# Substitutions in a nanobody designed against a YCII-related domain-containing protein

The target was a YCII-related domain-containing protein from Mucorales.

Target sequence: MNALRSIQLLNRYQSRVYSTQGKNLFLVIVHDYKDKDALQRRLNAREKHLERAKQSLHSGVIQSGGPLLDSHEGGKMVGSALVVQASSEAEVHQLIKDDPYIEGKVWEKWEIYPYKLALKADKA

Starting nanobody, numbered sequentially along the chain: QVQLVESGGGLVQPGGSLRLSCAASGSISSFFEVGWYRQAPGEQRESVASMMRSGYTVYADSVKGRFTISRDNAKNTVALQMNSLKPEDTAVYYCHASSLSDSGFDDYWGQGTQVTVSS

Co-folded model of the target and the binder:
């Protein structure tokens, strides 16, 4: 393994983790494209998205997340909600833009809100 | 119906080793993620090690360098090699697998195997 490759991997990992030093939380609401093929594109990209999400959960970049549904009964996935730890809103934008759901034309637009977790249930 | 059965737990002295094994009744290569959790008395269940279908592995910080997860798709088994065991590793260890559902995950759990690290 040459030293240049090791340095590049370390830099990529730090960039993909998107700094957790600031302890700032953001609530992100993401809306999928609304054309009739959007759900299929989401399903096509879903495994890559969830793999990245799991890595981000372990690094602490994502604190929680899940799909938005258009209903609880037989509901289709129409978006995502994420709680993200980042040093700035700009880093949150970059985290979203790097997601497989952007490349796969699943996520269309998003809203970012400064956030604090004031209450958390003790039981799931 | 998926069943997961753990084996290999027991009593071991600090610094010792154990190898846990988990046998799946179905094909483990079809799961999104397989892995191991543990739960000590009075504690919440915590992830110890996991492996995604791609082979990407994640370890809890407390076990990195001491524990190794592996899987054998032909035998439908997932293993956890535990070296340099410490008393704080004492817990019930659970095999876990997940598959993708319509909008989330389906989770499957074994019944657990006790690991006790004691002088």
């Amino acid at each position: 393994m040459n030293a240049l490759r090791s340095i590049q991997l370390l830099n990529r990992y730090q960039s993909r983790v998107y700094s957790t030093q600031g302890k700032n939380l953001f609530l992100v609401i993401v809306h999928d494209y609304k054309d009739k093929d959007a759900l299929q594109r989401r399903l096509n990209a879903r495994e890559k998205h969830l793999e990245r999400a799991k890595q981000s959960l372990h690094s602490g970049v994502i604190q929680s997340g899940g799909p938005l549904l258009d209903s609880h009964e037989g509901g289709k996935m129409v978006g995502s909600a994420l709680v993200v730890q980042a040093s700035s809103e700009a880093e949150v934008h970059q985290l979203i833009k790097d997601d497989p759901y952007i490349e796969g034309k699943v996520w269309e637009k998003w809203e970012i809100y400064p956030y604090k977790l004031a209450l958390k249930a003790d039981k799931a | 119906q998926v069943q997961l059965v753990e084996s290999g737990g027991g009593l071991v002295q600090p610094g010792g080793s154990l190898r846990l094994s988990c046998a799946a009744s179905g094909s483990i290569s079809s799961f999104f993620e397989v892995g191991w959790y543990r739960q000590a008395p009075g504690e919440q269940r915590e992830s110890v090690a996991s492996m995604m279908r791609s082979g990407y592995t994640v370890y809890a910080d407390s076990v990195k360098g001491r524990f190794t997860i592996s899987r054998d798709n032909a035998k439908n088994t997932v293993a956890l090699q535990m070296n340099s065991l410490k008393p704080e590793d004492t817990a019930v260890y659970y095999c876990h697998a997940s598959s993708l559902s319509d909008s989330g995950f389906d989770d499957y759990w074994g019944q657990g195997t006790q690991v006790t690290v004691s002088s």

All structures and binding effects described here were predicted by computation, not measured in a laboratory.

## Y56->S + S101->T

The first mutant, Y56->S in CDR2 with S101->T in CDR3, was predicted to improve binding. Binder Y56 had rested against target Q55, whereas serine hydrogen-bonded to it, and T101 preserved the backbone hydrogen bond to target R46. Binder E33, S47 and S50 also gained hydrogen bonds to target H58. The smaller residue may have let this polar face settle closer, although neither substitution was tested alone. This mutant became the parent.

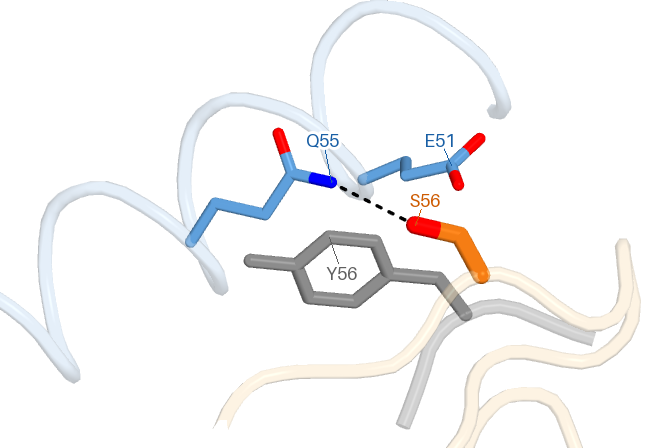
Y56->S near target E51 and Q55, with the old side chain gray, the new one orange and target residues blue. These views use one predicted model apiece and draw its polar contacts as dashes; some don't hold up in repeat predictions, and the text doesn't count them.

## E33->T

Predicted affinity fell with E33->T in CDR1. The glutamate had formed a salt bridge with target K54 and a hydrogen bond to target H58, but the shorter, neutral threonine only grazed K54. Binder S47 and S50 also lost their bonds to H58, which a new backbone bond from binder Y59 apparently could not offset.

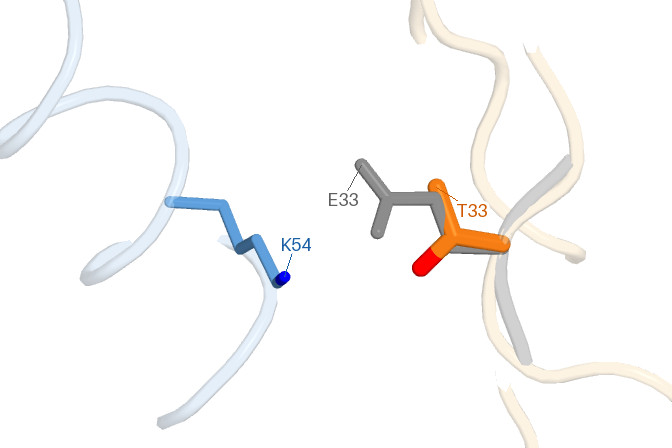
E33->T beside target K54, with the parent laid onto the new pose.

## E33->L + S103->D

Combining E33->L with S103->D in CDR3 was predicted to impair binding severely. The nanobody adopted a different pose, with L33 against target L43 and D103 lacking even the serine's faint contacts. Leucine cannot form a salt bridge, so the result again suggested a need for the charge at position 33, though the aspartate may have contributed.

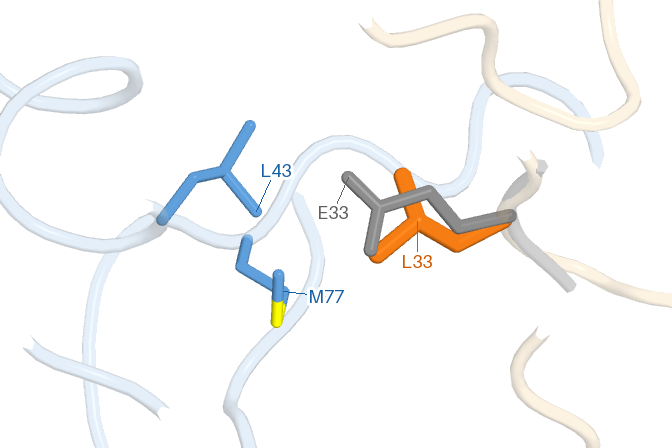
E33->L with target L43 and M77, the parent laid onto the new pose.

## L100->F + D102->T

The CDR3 mutant L100->F + D102->T was far inferior by the score, and no reliable pose emerged. In the parent, binder L100 had only brushed target R46 and L50, and binder D102 had brushed target R46 and M77. Such light contacts did not explain the loss.

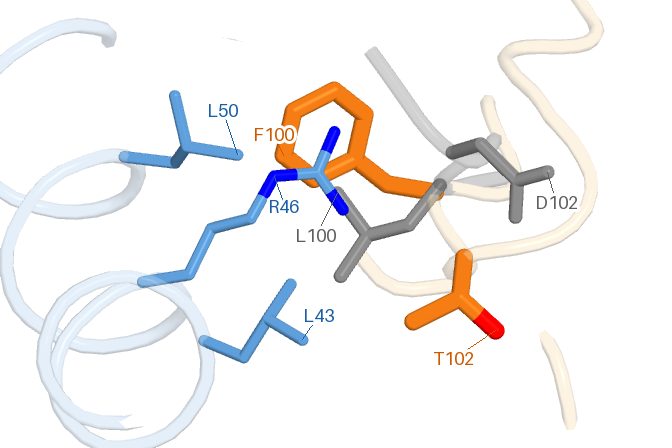
L100->F + D102->T laid onto the parent's pose, near target L43, R46 and L50.

## M52->F

In CDR2, M52->F was predicted to boost binding. Methionine had packed against target E51 and K54, and phenylalanine extended this contact to Q55. A flat, rigid ring plausibly covered the aliphatic parts of these helical side chains better. Binder S56 switched its hydrogen bond from target Q55 to E51, while binder E33 and V58 gave up some packing. F52 was carried into the new parent.

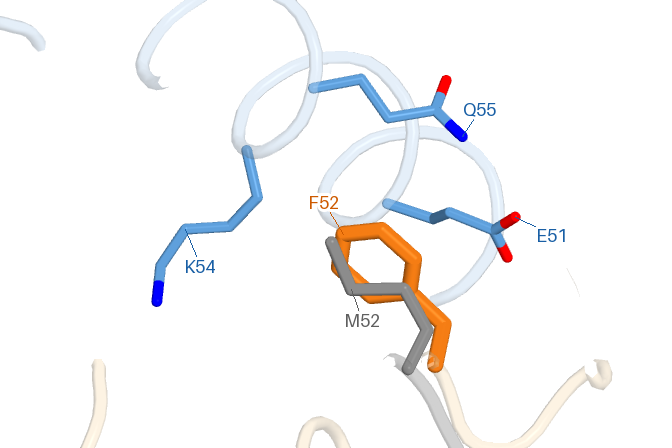
M52->F against target E51, K54 and Q55.

## G104->K

G104->K in CDR3 was expected to reduce affinity sharply. The glycine backbone had hydrogen-bonded to target R46, but the mutant could not be placed with confidence. Lysine may have crowded the loop, restricted its backbone or brought positive charge too near the arginine.

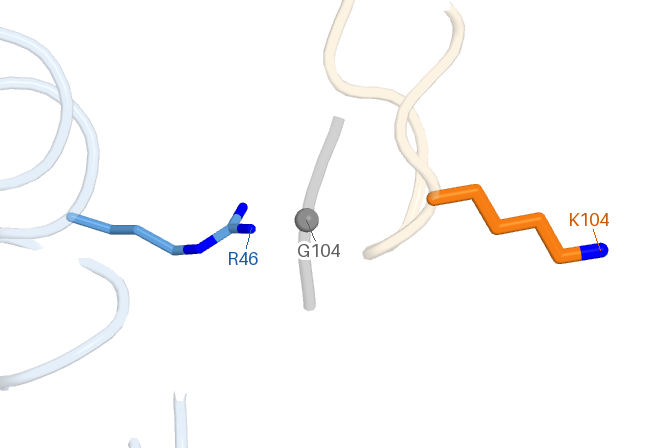
G104->K laid onto the parent's pose beside target R46.

## L100->G

Predicted affinity dropped steeply with L100->G in CDR3. Leucine had lightly touched target R46 and L50, and glycine kept only a marginal contact with R46. The pose shifted: despite new contacts with target L50 and K54, binder E33 and S47 lost their hydrogen bonds to target H58, and binder F32 left target E51. The leucine may therefore have served mainly to support the loop's shape.

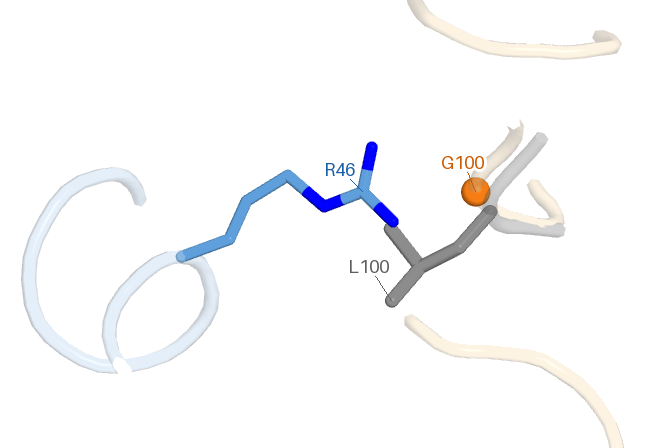
L100->G near target R46, with the parent laid onto the new pose.

## F52->Q + S56->F

The CDR2 pair F52->Q + S56->F was predicted to diminish binding greatly and gave no dependable pose. It removed both the ring lying across target E51, K54 and Q55 and the hydroxyl bonded to E51. Lost packing or renewed bulk at binder position 56 could each have been responsible.

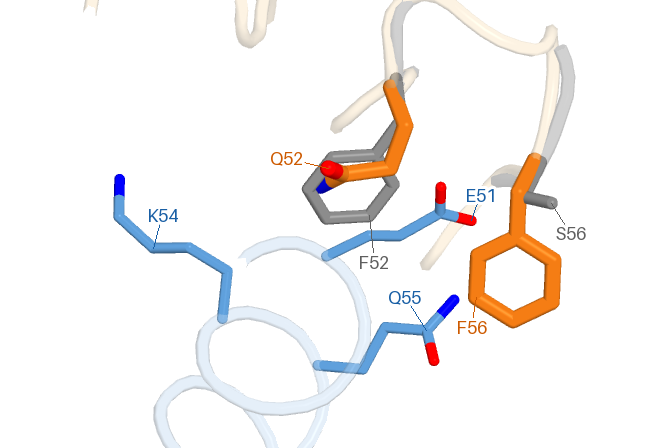
F52->Q + S56->F laid onto the parent's pose, with target E51, K54 and Q55.

## F52->W

F52->W alone was also far inferior by the score. Phenylalanine had fitted against target E51, K54 and Q55, yet tryptophan yielded no credible complex. A space that accepted methionine and phenylalanine was probably too tight for the larger indole ring.

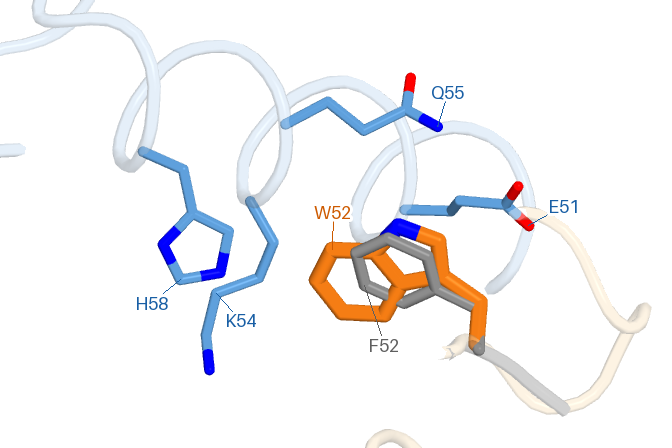
F52->W laid onto the parent's pose, with target E51, K54, Q55 and H58.

## F32->G + S54->G

Together, F32->G in CDR1 and S54->G in CDR2 were predicted to impair binding heavily. Binder F32 had covered target E47, L50 and E51, and binder S54 had hydrogen-bonded to E51. Without these side chains the nanobody docked differently, G32 skimming target G75 and G54 bonding backbone to backbone with target E73 and G74. Either side chain, or both, may have held the original pose.

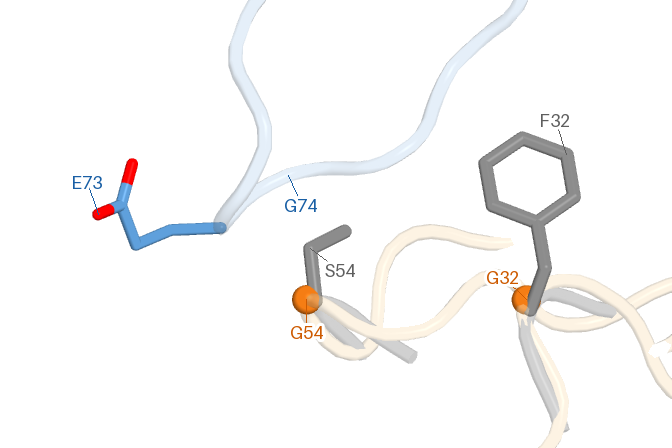
F32->G + S54->G with target E73 and G74, the parent laid onto the new pose.

## T101->F

The CDR3 substitution T101->F was expected to reduce affinity. Serine and threonine had both supported a backbone hydrogen bond to target R46, whereas phenylalanine scarcely reached that residue. Binder S47 also lost its bond to target H58, although binder V58 and L100 gained packing. The bulky ring may have displaced the loop backbone.

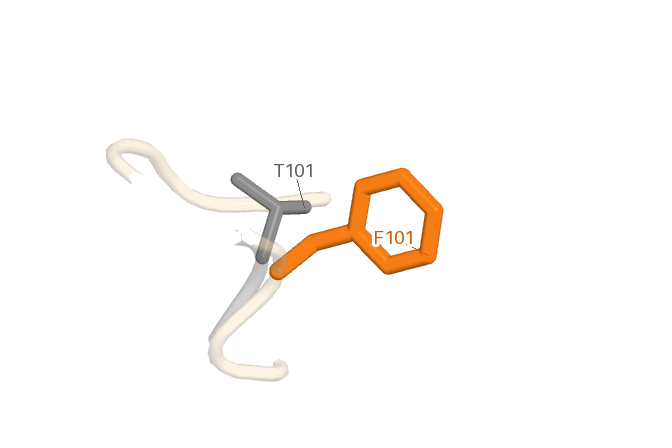
T101->F, with no target residue close enough to be drawn.

## D102->N

D102->N in CDR3 left predicted affinity essentially unchanged, and the parent was retained. Asparagine made the same glancing contacts with target R46 and M77 as aspartate, suggesting that the negative charge contributed little.

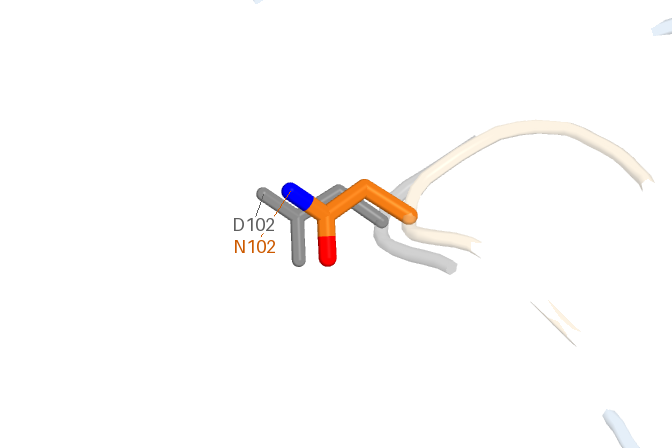
D102->N, with no target residue near enough to be shown.

## F32->R

With F32->R in CDR1, predicted affinity fell drastically. The ring's packing on target E47, L50 and E51 gave way to no trustworthy pose. Although two glutamates lay nearby, this site seemed to need hydrophobic cover for L50 and the neighboring carbon chains more than a complementary charge.

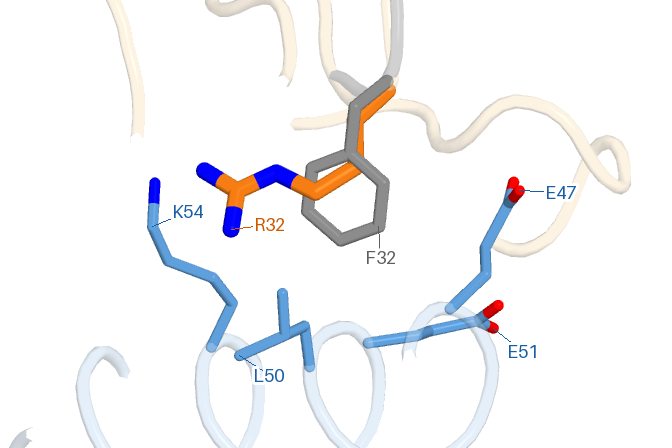
F32->R laid onto the parent's pose, with target E47, L50, E51 and K54.

## S103->Y

S103->Y in CDR3 was expected to enhance affinity. Serine had made only slight contact with target R46, P67 and M77. Tyrosine packed against target L69 and M77 and hydrogen-bonded to the backbone of target G75, while the backbone of binder D102 gained a bond to R46. The ring probably filled an unused hydrophobic patch, with its hydroxyl suited to the adjoining loop. This mutant became the parent.

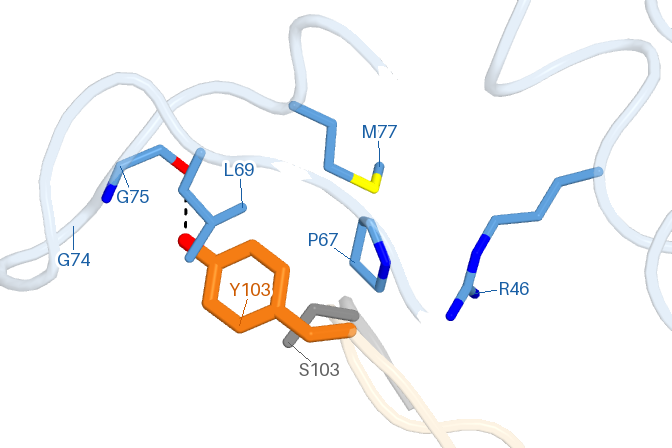
S103->Y among target R46, P67, L69, G74, G75 and M77.

## S54->N

S54->N in CDR2 was inferior by the score. Both serine and asparagine hydrogen-bonded to target E51, so the contacts left the difference unexplained.

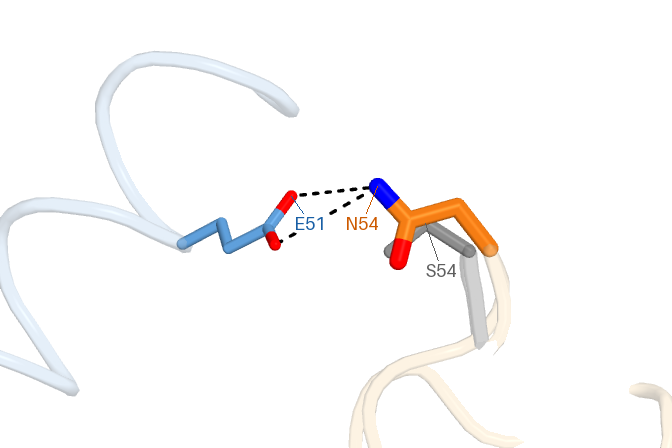
S54->N beside target E51.

## Y103->D

Y103->D in CDR3 was predicted to diminish binding. The packing on target L69 and M77 and the bond to target G75 disappeared, leaving only faint contacts with R46, P67 and M77. Binder L100 gained packing on target E47, but aspartate, like serine, was apparently too short and polar for the patch.

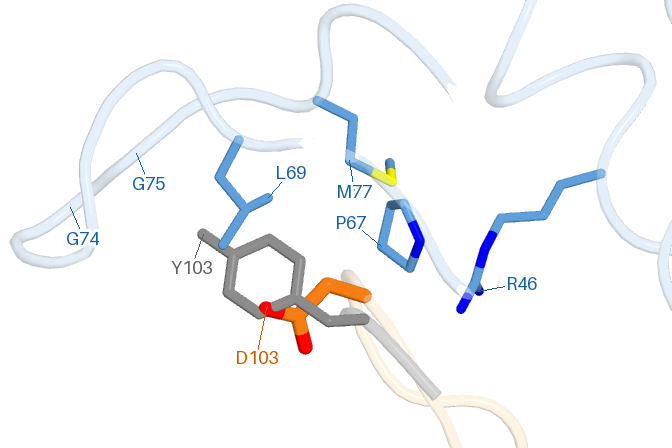
Y103->D among target R46, P67, L69, G74, G75 and M77.

## F52->G + G104->S

The mutant F52->G + G104->S was predicted to impair binding profoundly, with no convincing pose. It stripped the CDR2 ring from target E51, K54 and Q55 and added a side chain in CDR3 where glycine now lay in light contact with target R46. Both positions had already proved sensitive, and their contributions could not be separated.

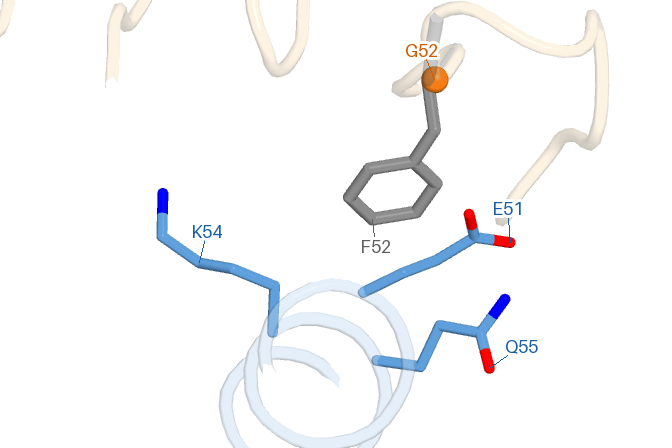
F52->G laid onto the parent's pose, with target E51, K54 and Q55.

## The best design and the preferences of the target

The best design carried M52->F + Y56->S + S101->T + S103->Y. It was far superior to the starting nanobody by the score, and its interface was modelled with confidence.

Final sequence: QVQLVESGGGLVQPGGSLRLSCAASGSISSFFEVGWYRQAPGEQRESVASMFRSGSTVYADSVKGRFTISRDNAKNTVALQMNSLKPEDTAVYYCHASSLTDYGFDDYWGQGTQVTVSS

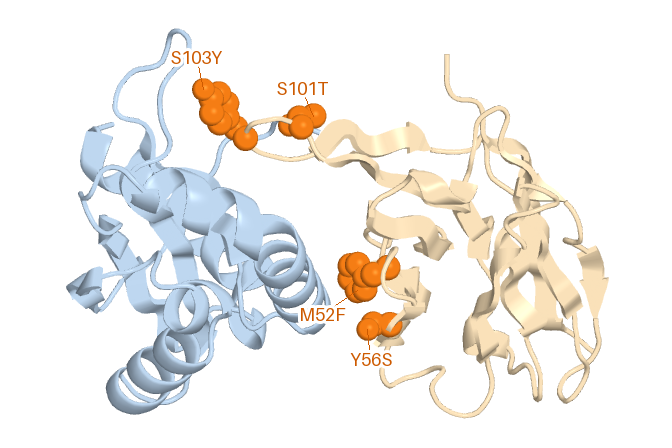
The final complex, with the target pale blue, the binder pale orange and the side chains that differ from the start as orange spheres.

The predictions favored hydrophobic rings laid along the target helix from R46 to H58, with polar partners around them. Binder F32 covered target E47, L50 and E51, and binder F52 covered E51, K54 and Q55. Binder F105, which was never varied, packed on L50 and K54.

Among polar residues, the predictions favored glutamate at binder position 33, pairing with target K54 and H58, and small hydroxyl side chains at binder positions 54 and 56 for target E51. Binder S47 in the framework and S50 in CDR2 bonded to target H58, and binder R53 formed a salt bridge with target E47, although these three went untested.

In CDR3, they favored tyrosine at 103 for target L69, M77 and G75, and a loop that offered its backbone to target R46, with leucine at 100, a small residue at 101 and glycine at 104. Position 102 tolerated aspartate or asparagine. They disfavored losing the charge at binder position 33, arginine at 32, asparagine at 54, short polar residues at 103, and excess bulk at 52, 101 or 104.